# Exploring a minibinder's interface with an acetyltransferase

The target is ribosomal protein S18-alanine N-acetyltransferase from Aeromicrobium.

Target sequence: MTASVLVRPATADDVAGLVELERLCFDDPWSEGSVAGELAAPDRHVRIALGQDGDAVLGWSSTQVVADTADLLRVAVHPGARRGGIGRVLVDELLRTAATAGAERVLLEVAAGNTAAQVLYAGTGFREIHRRRAYYADGGDALVMERVLS

Starting binder: SDVSFFSSFGGLSRRGRLEAQYLMFQERMDEYIERHADEIGTPEFQAALAEFRARLRSLAEQIRQ

All structures and binding outcomes here are computed predictions, not laboratory measurements.

## Step 1. L12→M/T42→S/E51→R

Is L12→M/T42→S/E51→R bad news for binding?

Result: No, the predicted news is neutral, so the starting design remains the reference, the best design so far.

In the binder's N-terminal loop, L12 rests on target Y136, while M12 finds neighboring Y135. On helix 2, R51 keeps the contact with target V66 and adds a hydrogen bond to the V65 backbone. Binder position 42 makes no lasting contact either way. Some packing is lost elsewhere, perhaps cancelling the gains.

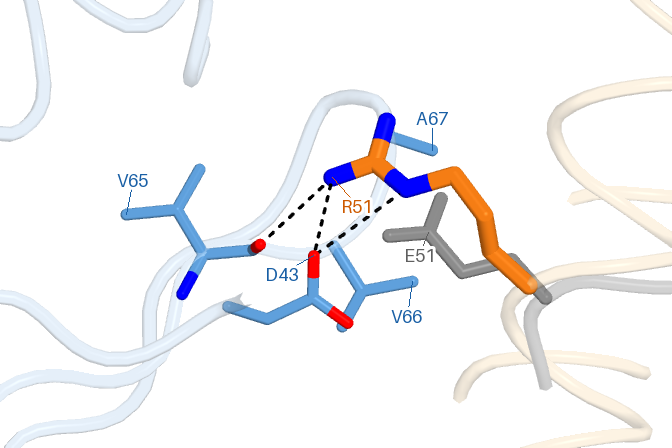
E51→R near target V65 and V66, with the old side chain gray, the new one orange and target residues blue. Each close-up shows one of several predicted models, with close polar atoms joined by dashes; the discussion ignores those that don't recur across predictions.

## Step 2. F25→Y/E27→P/F52→W

Would F25→Y/E27→P/F52→W hurt the binder's grip?

Result: Yes, it is predicted to weaken binding.

In the reference, binder F25 and F52 cover the patch around target V66, and binder E27 forms a salt bridge with target R132. The variant cannot be placed reliably. Proline removes that charge and may distort helix 1, though the larger rings could also crowd the patch.

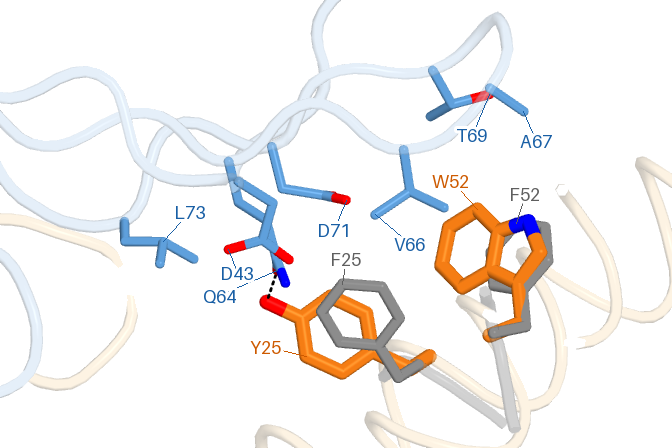
F25→Y/F52→W near target Q64, V66 and A67.

## Step 3. D2→N/S8→P

True or false: relative to the reference, D2→N/S8→P would favor binding.

Result: True, by prediction, and this becomes the reference.

Loop residue S8 hydrogen-bonds to the backbone of target L72 and E109, whereas P8 nestles against L72, L73 and R74. Next door, binder S7 trades its hydrogen bond to target R74 for one to the V75 backbone. Proline may hold the loop in a useful shape, but binder N2, which grazes target L24 and C25, could also contribute.

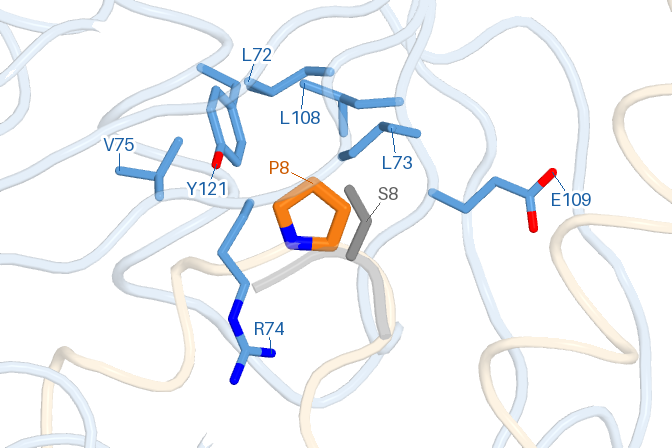
S8→P beside target L72, L73 and R74.

## Step 4. F6→A/F25→L

Is F6→A/F25→L an upgrade?

Result: No, more of a predicted sidegrade, and the reference stays.

Binder F6 occupies a hydrophobic pocket formed by target V77, A116, A117 and L120. Alanine gives up those contacts, but binder F5 moves onto target V75, V77 and A117, plausibly compensating. On helix 1, position 25 switches from target Q64 to V66.

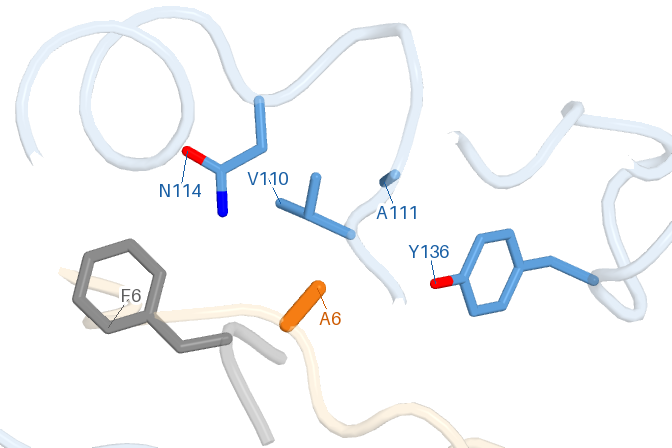
F6→A near target V110, A111 and N114, with the old binder laid onto the new pose.

## Step 5. N2→E/G10→T

Does N2→E/G10→T spell bad news for binding?

Result: Yes, predicted binding suffers.

Binder E2 finds no stable partner, and T10, like the glycine it replaces, only skims the target. Meanwhile, the bond from binder S7 to target V75 disappears, and binder P8 leaves target L72. The loop may need glycine's backbone freedom to seat itself.

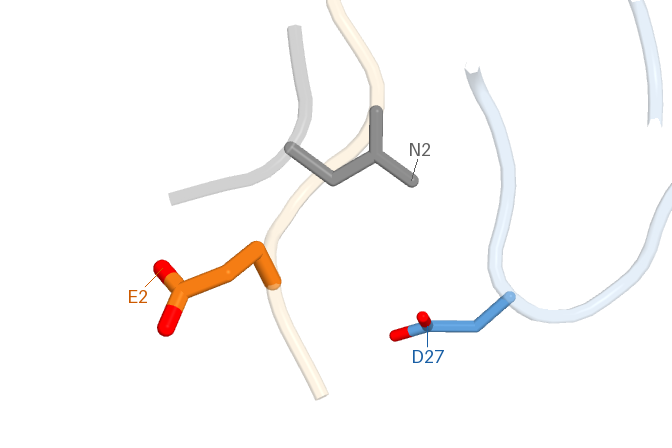
N2→E near target D27, with the old binder laid onto the new pose.

## Step 6. L12→T/R17→M/F52→D

Would L12→T/R17→M/F52→D loosen the binder's hold?

Result: Yes, modelled binding is far weaker.

In the reference, binder L12 lies against target Y136, binder R17 against target W30, and binder F52 against target V66 and A67. No dependable pose emerges for the variant. Putting aspartate's charge on a nonpolar patch is a likely cost, though the swaps cannot be separated.

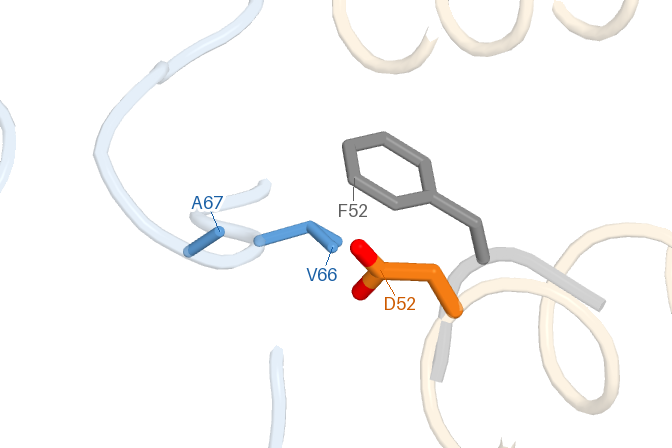
F52→D near target V66 and A67, with the variant laid onto the earlier design's pose.

## Step 7. F6→S/E51→R

True or false: F6→S/E51→R would bind better than the reference.

Result: False; it is expected to disfavor binding.

Binder S6 keeps a backbone hydrogen bond to target Y121 but loses phenylalanine's pocket contacts, and binder R51 only brushes target V66 and A67. Since the alanine variant holds steady in step 4, serine's polarity may matter more than its small size.

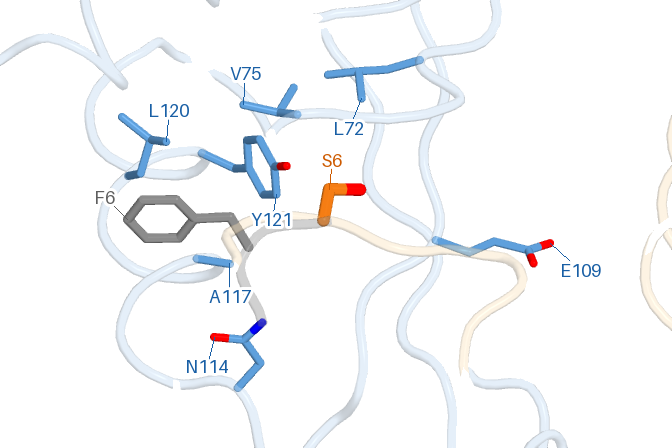
F6→S among target V75, A117, L120 and Y121.

## Step 8. M24→K/E27→K

Does M24→K/E27→K count as an upgrade?

Result: No, it is a predicted downgrade.

On helix 1, K24 turns methionine's packing against target D71 into a salt bridge. However, binder K27 loses the bridge to target R132, whose positive charge it now shares. The pose shifts and loop contacts fall away, so the new charge pair apparently cannot cover the losses.

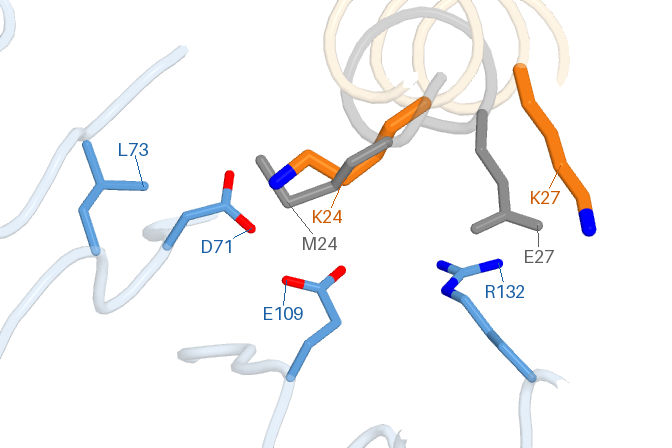
M24→K/E27→K near target D71, E109 and R132.

## Step 9. S13→R/R17→L

Frankly, is S13→R/R17→L bad news?

Result: Yes, computed binding drops.

The local contacts do not explain why: loop position 13 still grazes target D28, and position 17 on helix 1 still leans on target W30. Binder S7 does switch its hydrogen bond from target V75 to R74, suggesting an indirect effect.

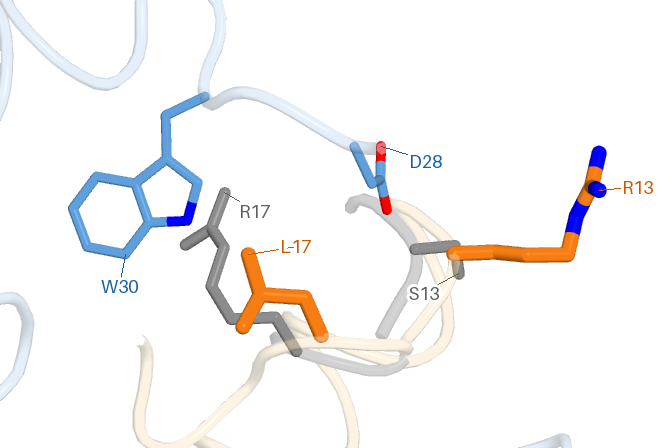
S13→R/R17→L beside target D28 and W30.

## Step 10. F5→Y/F6→L/F25→I

Would the F5→Y/F6→L/F25→I variant have a poorer grip?

Result: Yes, binding is expected to weaken.

Binder Y5 exchanges a backbone hydrogen bond to target N114 for packing on F26. Binder L6 settles against target R74, V75 and Y121, away from A117 and L120, while binder I25 moves from target Q64 to V66. The whole pose shifts, and the loss of contacts at binder S7 and P8 may be the cost.

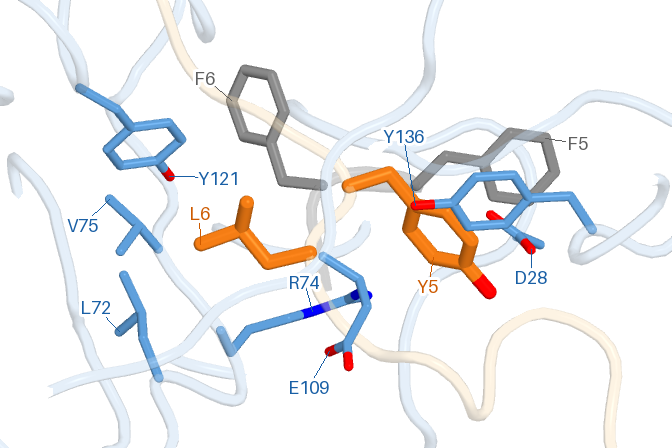
F5→Y/F6→L near target R74, V75 and Y121, with the old binder laid onto the new pose.

## Step 11. L12→V/A20→P

True or false: L12→V/A20→P would favor binding.

Result: False; the prediction is strongly unfavorable.

In the reference, binder L12 and A20 rest on target Y136 and Y135, respectively. The variant's placement is uncertain. Proline may disrupt helix 1, and the shorter valine may struggle to reach its tyrosine.

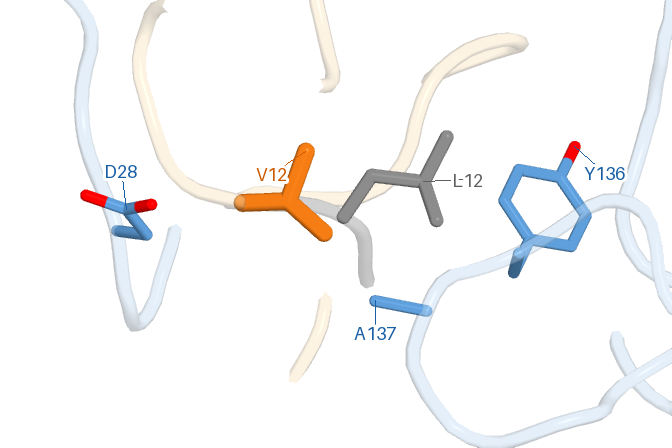
L12→V near target D28, Y136 and A137.

## Step 12. S4→Y/F5→Y

Is S4→Y/F5→Y an upgrade?

Result: No, a modelled downgrade.

Binder S4 sits against target C25 and F26, but Y4 reaches to target P79 instead. Binder Y5 takes the vacated spot and loses its backbone bond to target N114. The bulky rings appear to rearrange the loop, which also loses the bond from binder S7 to target V75.

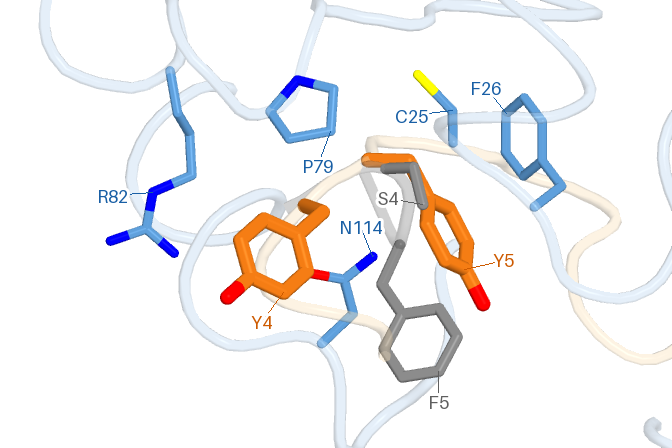
S4→Y/F5→Y near target C25, F26, P79 and N114.

## Step 13. A20→V/M24→R/F52→V

Is A20→V/M24→R/F52→V bad news for the interaction?

Result: Yes, predicted binding suffers badly.

In the reference, these helical positions meet target Y135, D71 and the V66 patch, respectively. With no trustworthy pose for the variant, any explanation is tentative. Valine suits helices less well than alanine and covers less surface than phenylalanine, and arginine may not fit despite its complementary charge.

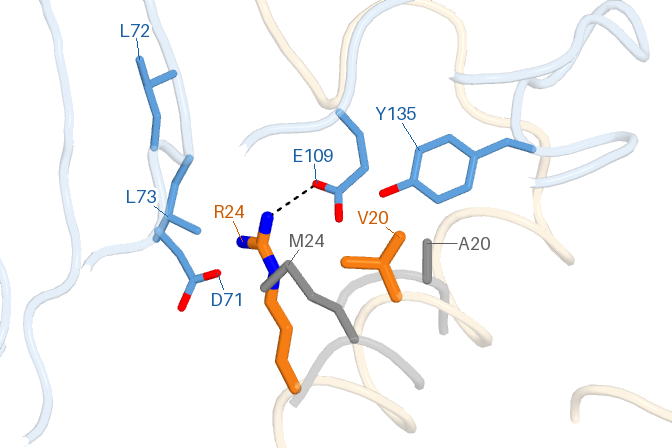
A20→V/M24→R near target D71, E109 and Y135.

## Step 14. V3→R/E51→Q

Would V3→R/E51→Q hurt the binder's grip?

Result: No, it is predicted to improve it, and this becomes the reference.

Binder V3 scarcely reaches target R82, whereas the long, polar R3 hydrogen-bonds to the backbone of target L24. Binder Q51 keeps its packing on target V66 while shedding a negative charge. Either swap could drive the gain, which comes despite a lost salt bridge between binder R55 and target D43.

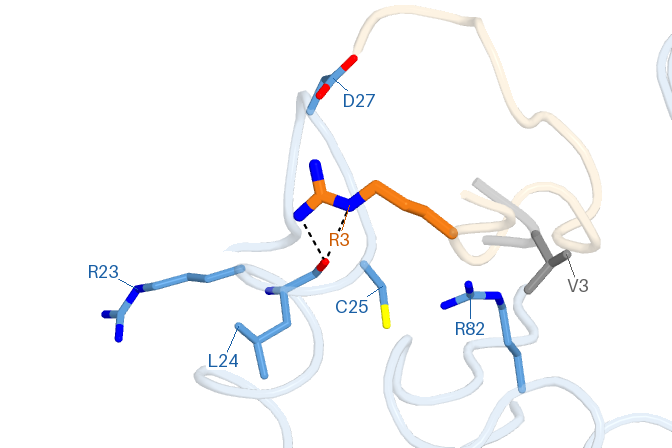
V3→R near target L24, C25 and R82.

## Step 15. S7→D/Q21→E

True or false: relative to the reference, S7→D/Q21→E would favor binding.

Result: False; computed binding falls sharply.

Binder S7 tucks against target F26 and hydrogen-bonds to the V75 backbone, while Q21 on helix 1 skims target L73. The variant has no convincing placement. Aspartate cannot donate a hydrogen bond as serine's hydroxyl does, and either new charge may be costly beside nonpolar residues.

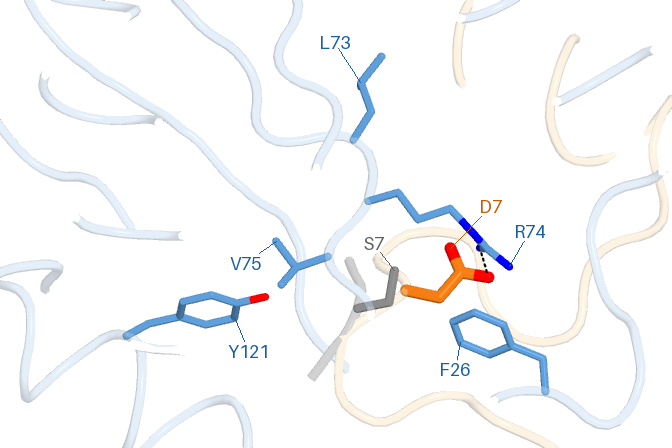
S7→D among target F26, R74 and V75.

## Step 16. N2→D/F5→M/F6→L

Would N2→D/F5→M/F6→L be an upgrade?

Result: Yes, a predicted upgrade, and the new reference.

Where binder N2 only grazes target R82, D2 hydrogen-bonds to the backbone of target D27 and D28, despite the nearby like charge. Binder M5 keeps the backbone bond to target N114 and adds packing on C25, F26 and R82. Binder L6 fits against target V75, A117 and L120. The same leucine appears in step 10's weaker prediction, so its value probably depends on its neighbors.

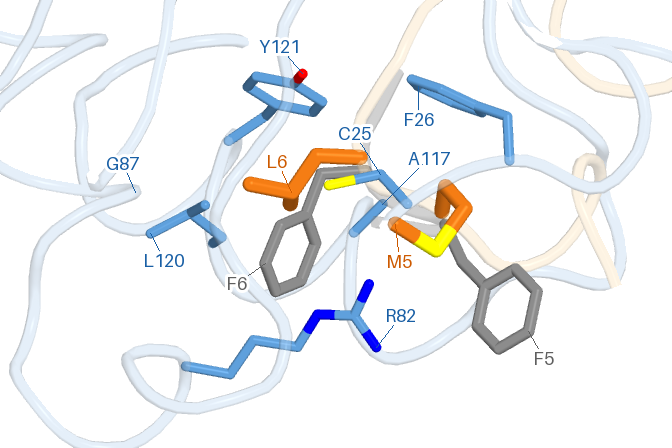
F5→M/F6→L near target C25, F26, A117 and L120.

## Step 17. L6→V/M24→F

Does L6→V/M24→F mean bad news for binding?

Result: Yes, modelled binding suffers greatly.

Binder V6 leaves the hydrophobic pocket for target N114, and binder R3 and M5 lose contacts too. On helix 1, F24 meets target E109 instead of D71. Valine may be too short for the pocket, and an aromatic ring may sit poorly among acidic residues.

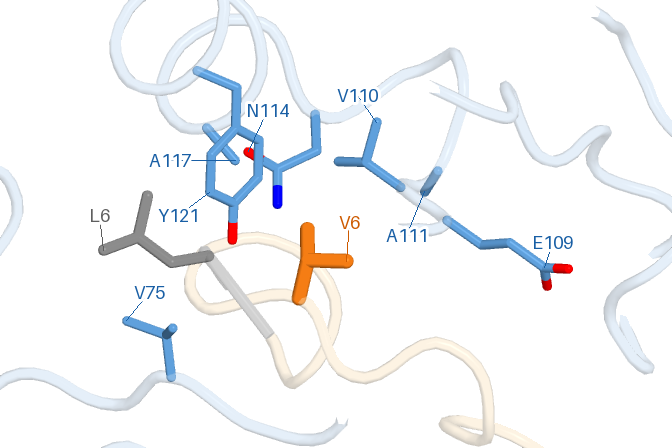
L6→V near target V75, N114, A117 and Y121.

## Step 18. L6→Y/L12→I

Would L6→Y/L12→I weaken the binder's hold?

Result: Yes, the predicted loss is large.

Binder Y6 stays at the pocket but exchanges target V75 and A117 for V77 and A116. Binder I12 keeps target Y136 and loses Y135, while binder D2 and R3 also give up contacts. Phenylalanine fits this pocket in earlier references, so tyrosine's hydroxyl is one suspect and isoleucine's branching another.

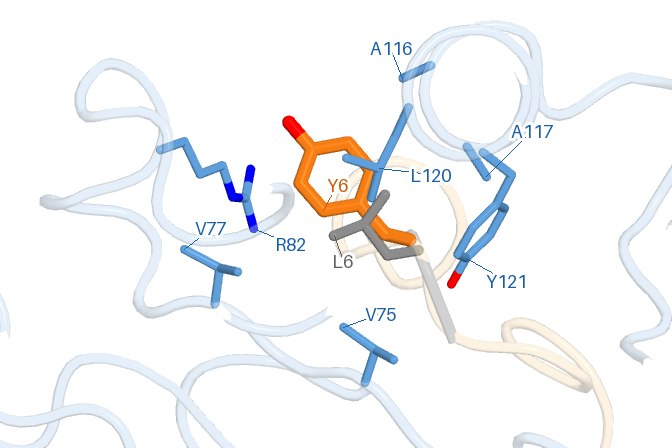
L6→Y among target V77, A116, L120 and Y121.

## What this target wants

The best design comes from step 16 and is predicted to bind far better than the start. It carries V3→R/F5→M/F6→L/S8→P/E51→Q, with position 2 back at its original aspartate.

Final binder: SDRSMLSPFGGLSRRGRLEAQYLMFQERMDEYIERHADEIGTPEFQAALAQFRARLRSLAEQIRQ

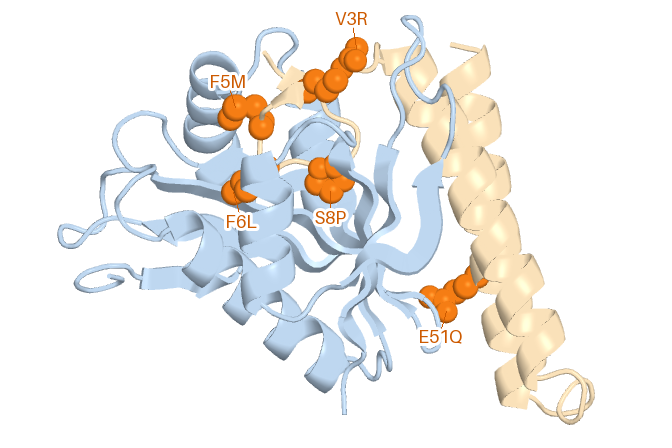
The final complex, with the target pale blue, the binder pale orange and side chains that differ from the start as orange spheres.

Because every step combines swaps, preferences at single positions are inferences. In the binder's loop, the predictions favor polar D2 and R3, with R3 ending up paired with target D138. They favor flexible, nonpolar M5 against target C25 and F26, and binder L6 in the pocket of target V75, A117 and L120. Binder S7 offers a small hydroxyl to the target V75 backbone, a bond missing from many poorer variants, though also from a neutral one. Rigid binder P8 rests on target L72 and L73, and binder L12 on target Y135 and Y136.

Along the binder's helices, the predictions favor keeping small A20 by target Y135, uncharged M24 by target D71, and F25 and F52 over target V66. Binder E27, R28, E31 and R35 supply opposite charges to target R132, D71, R105 and D68, respectively.

The predictions argue against designs with proline in helix 1, tyrosine at binder positions 4 to 6, serine or valine at 6, aspartate at 7, or a small or charged replacement for F52.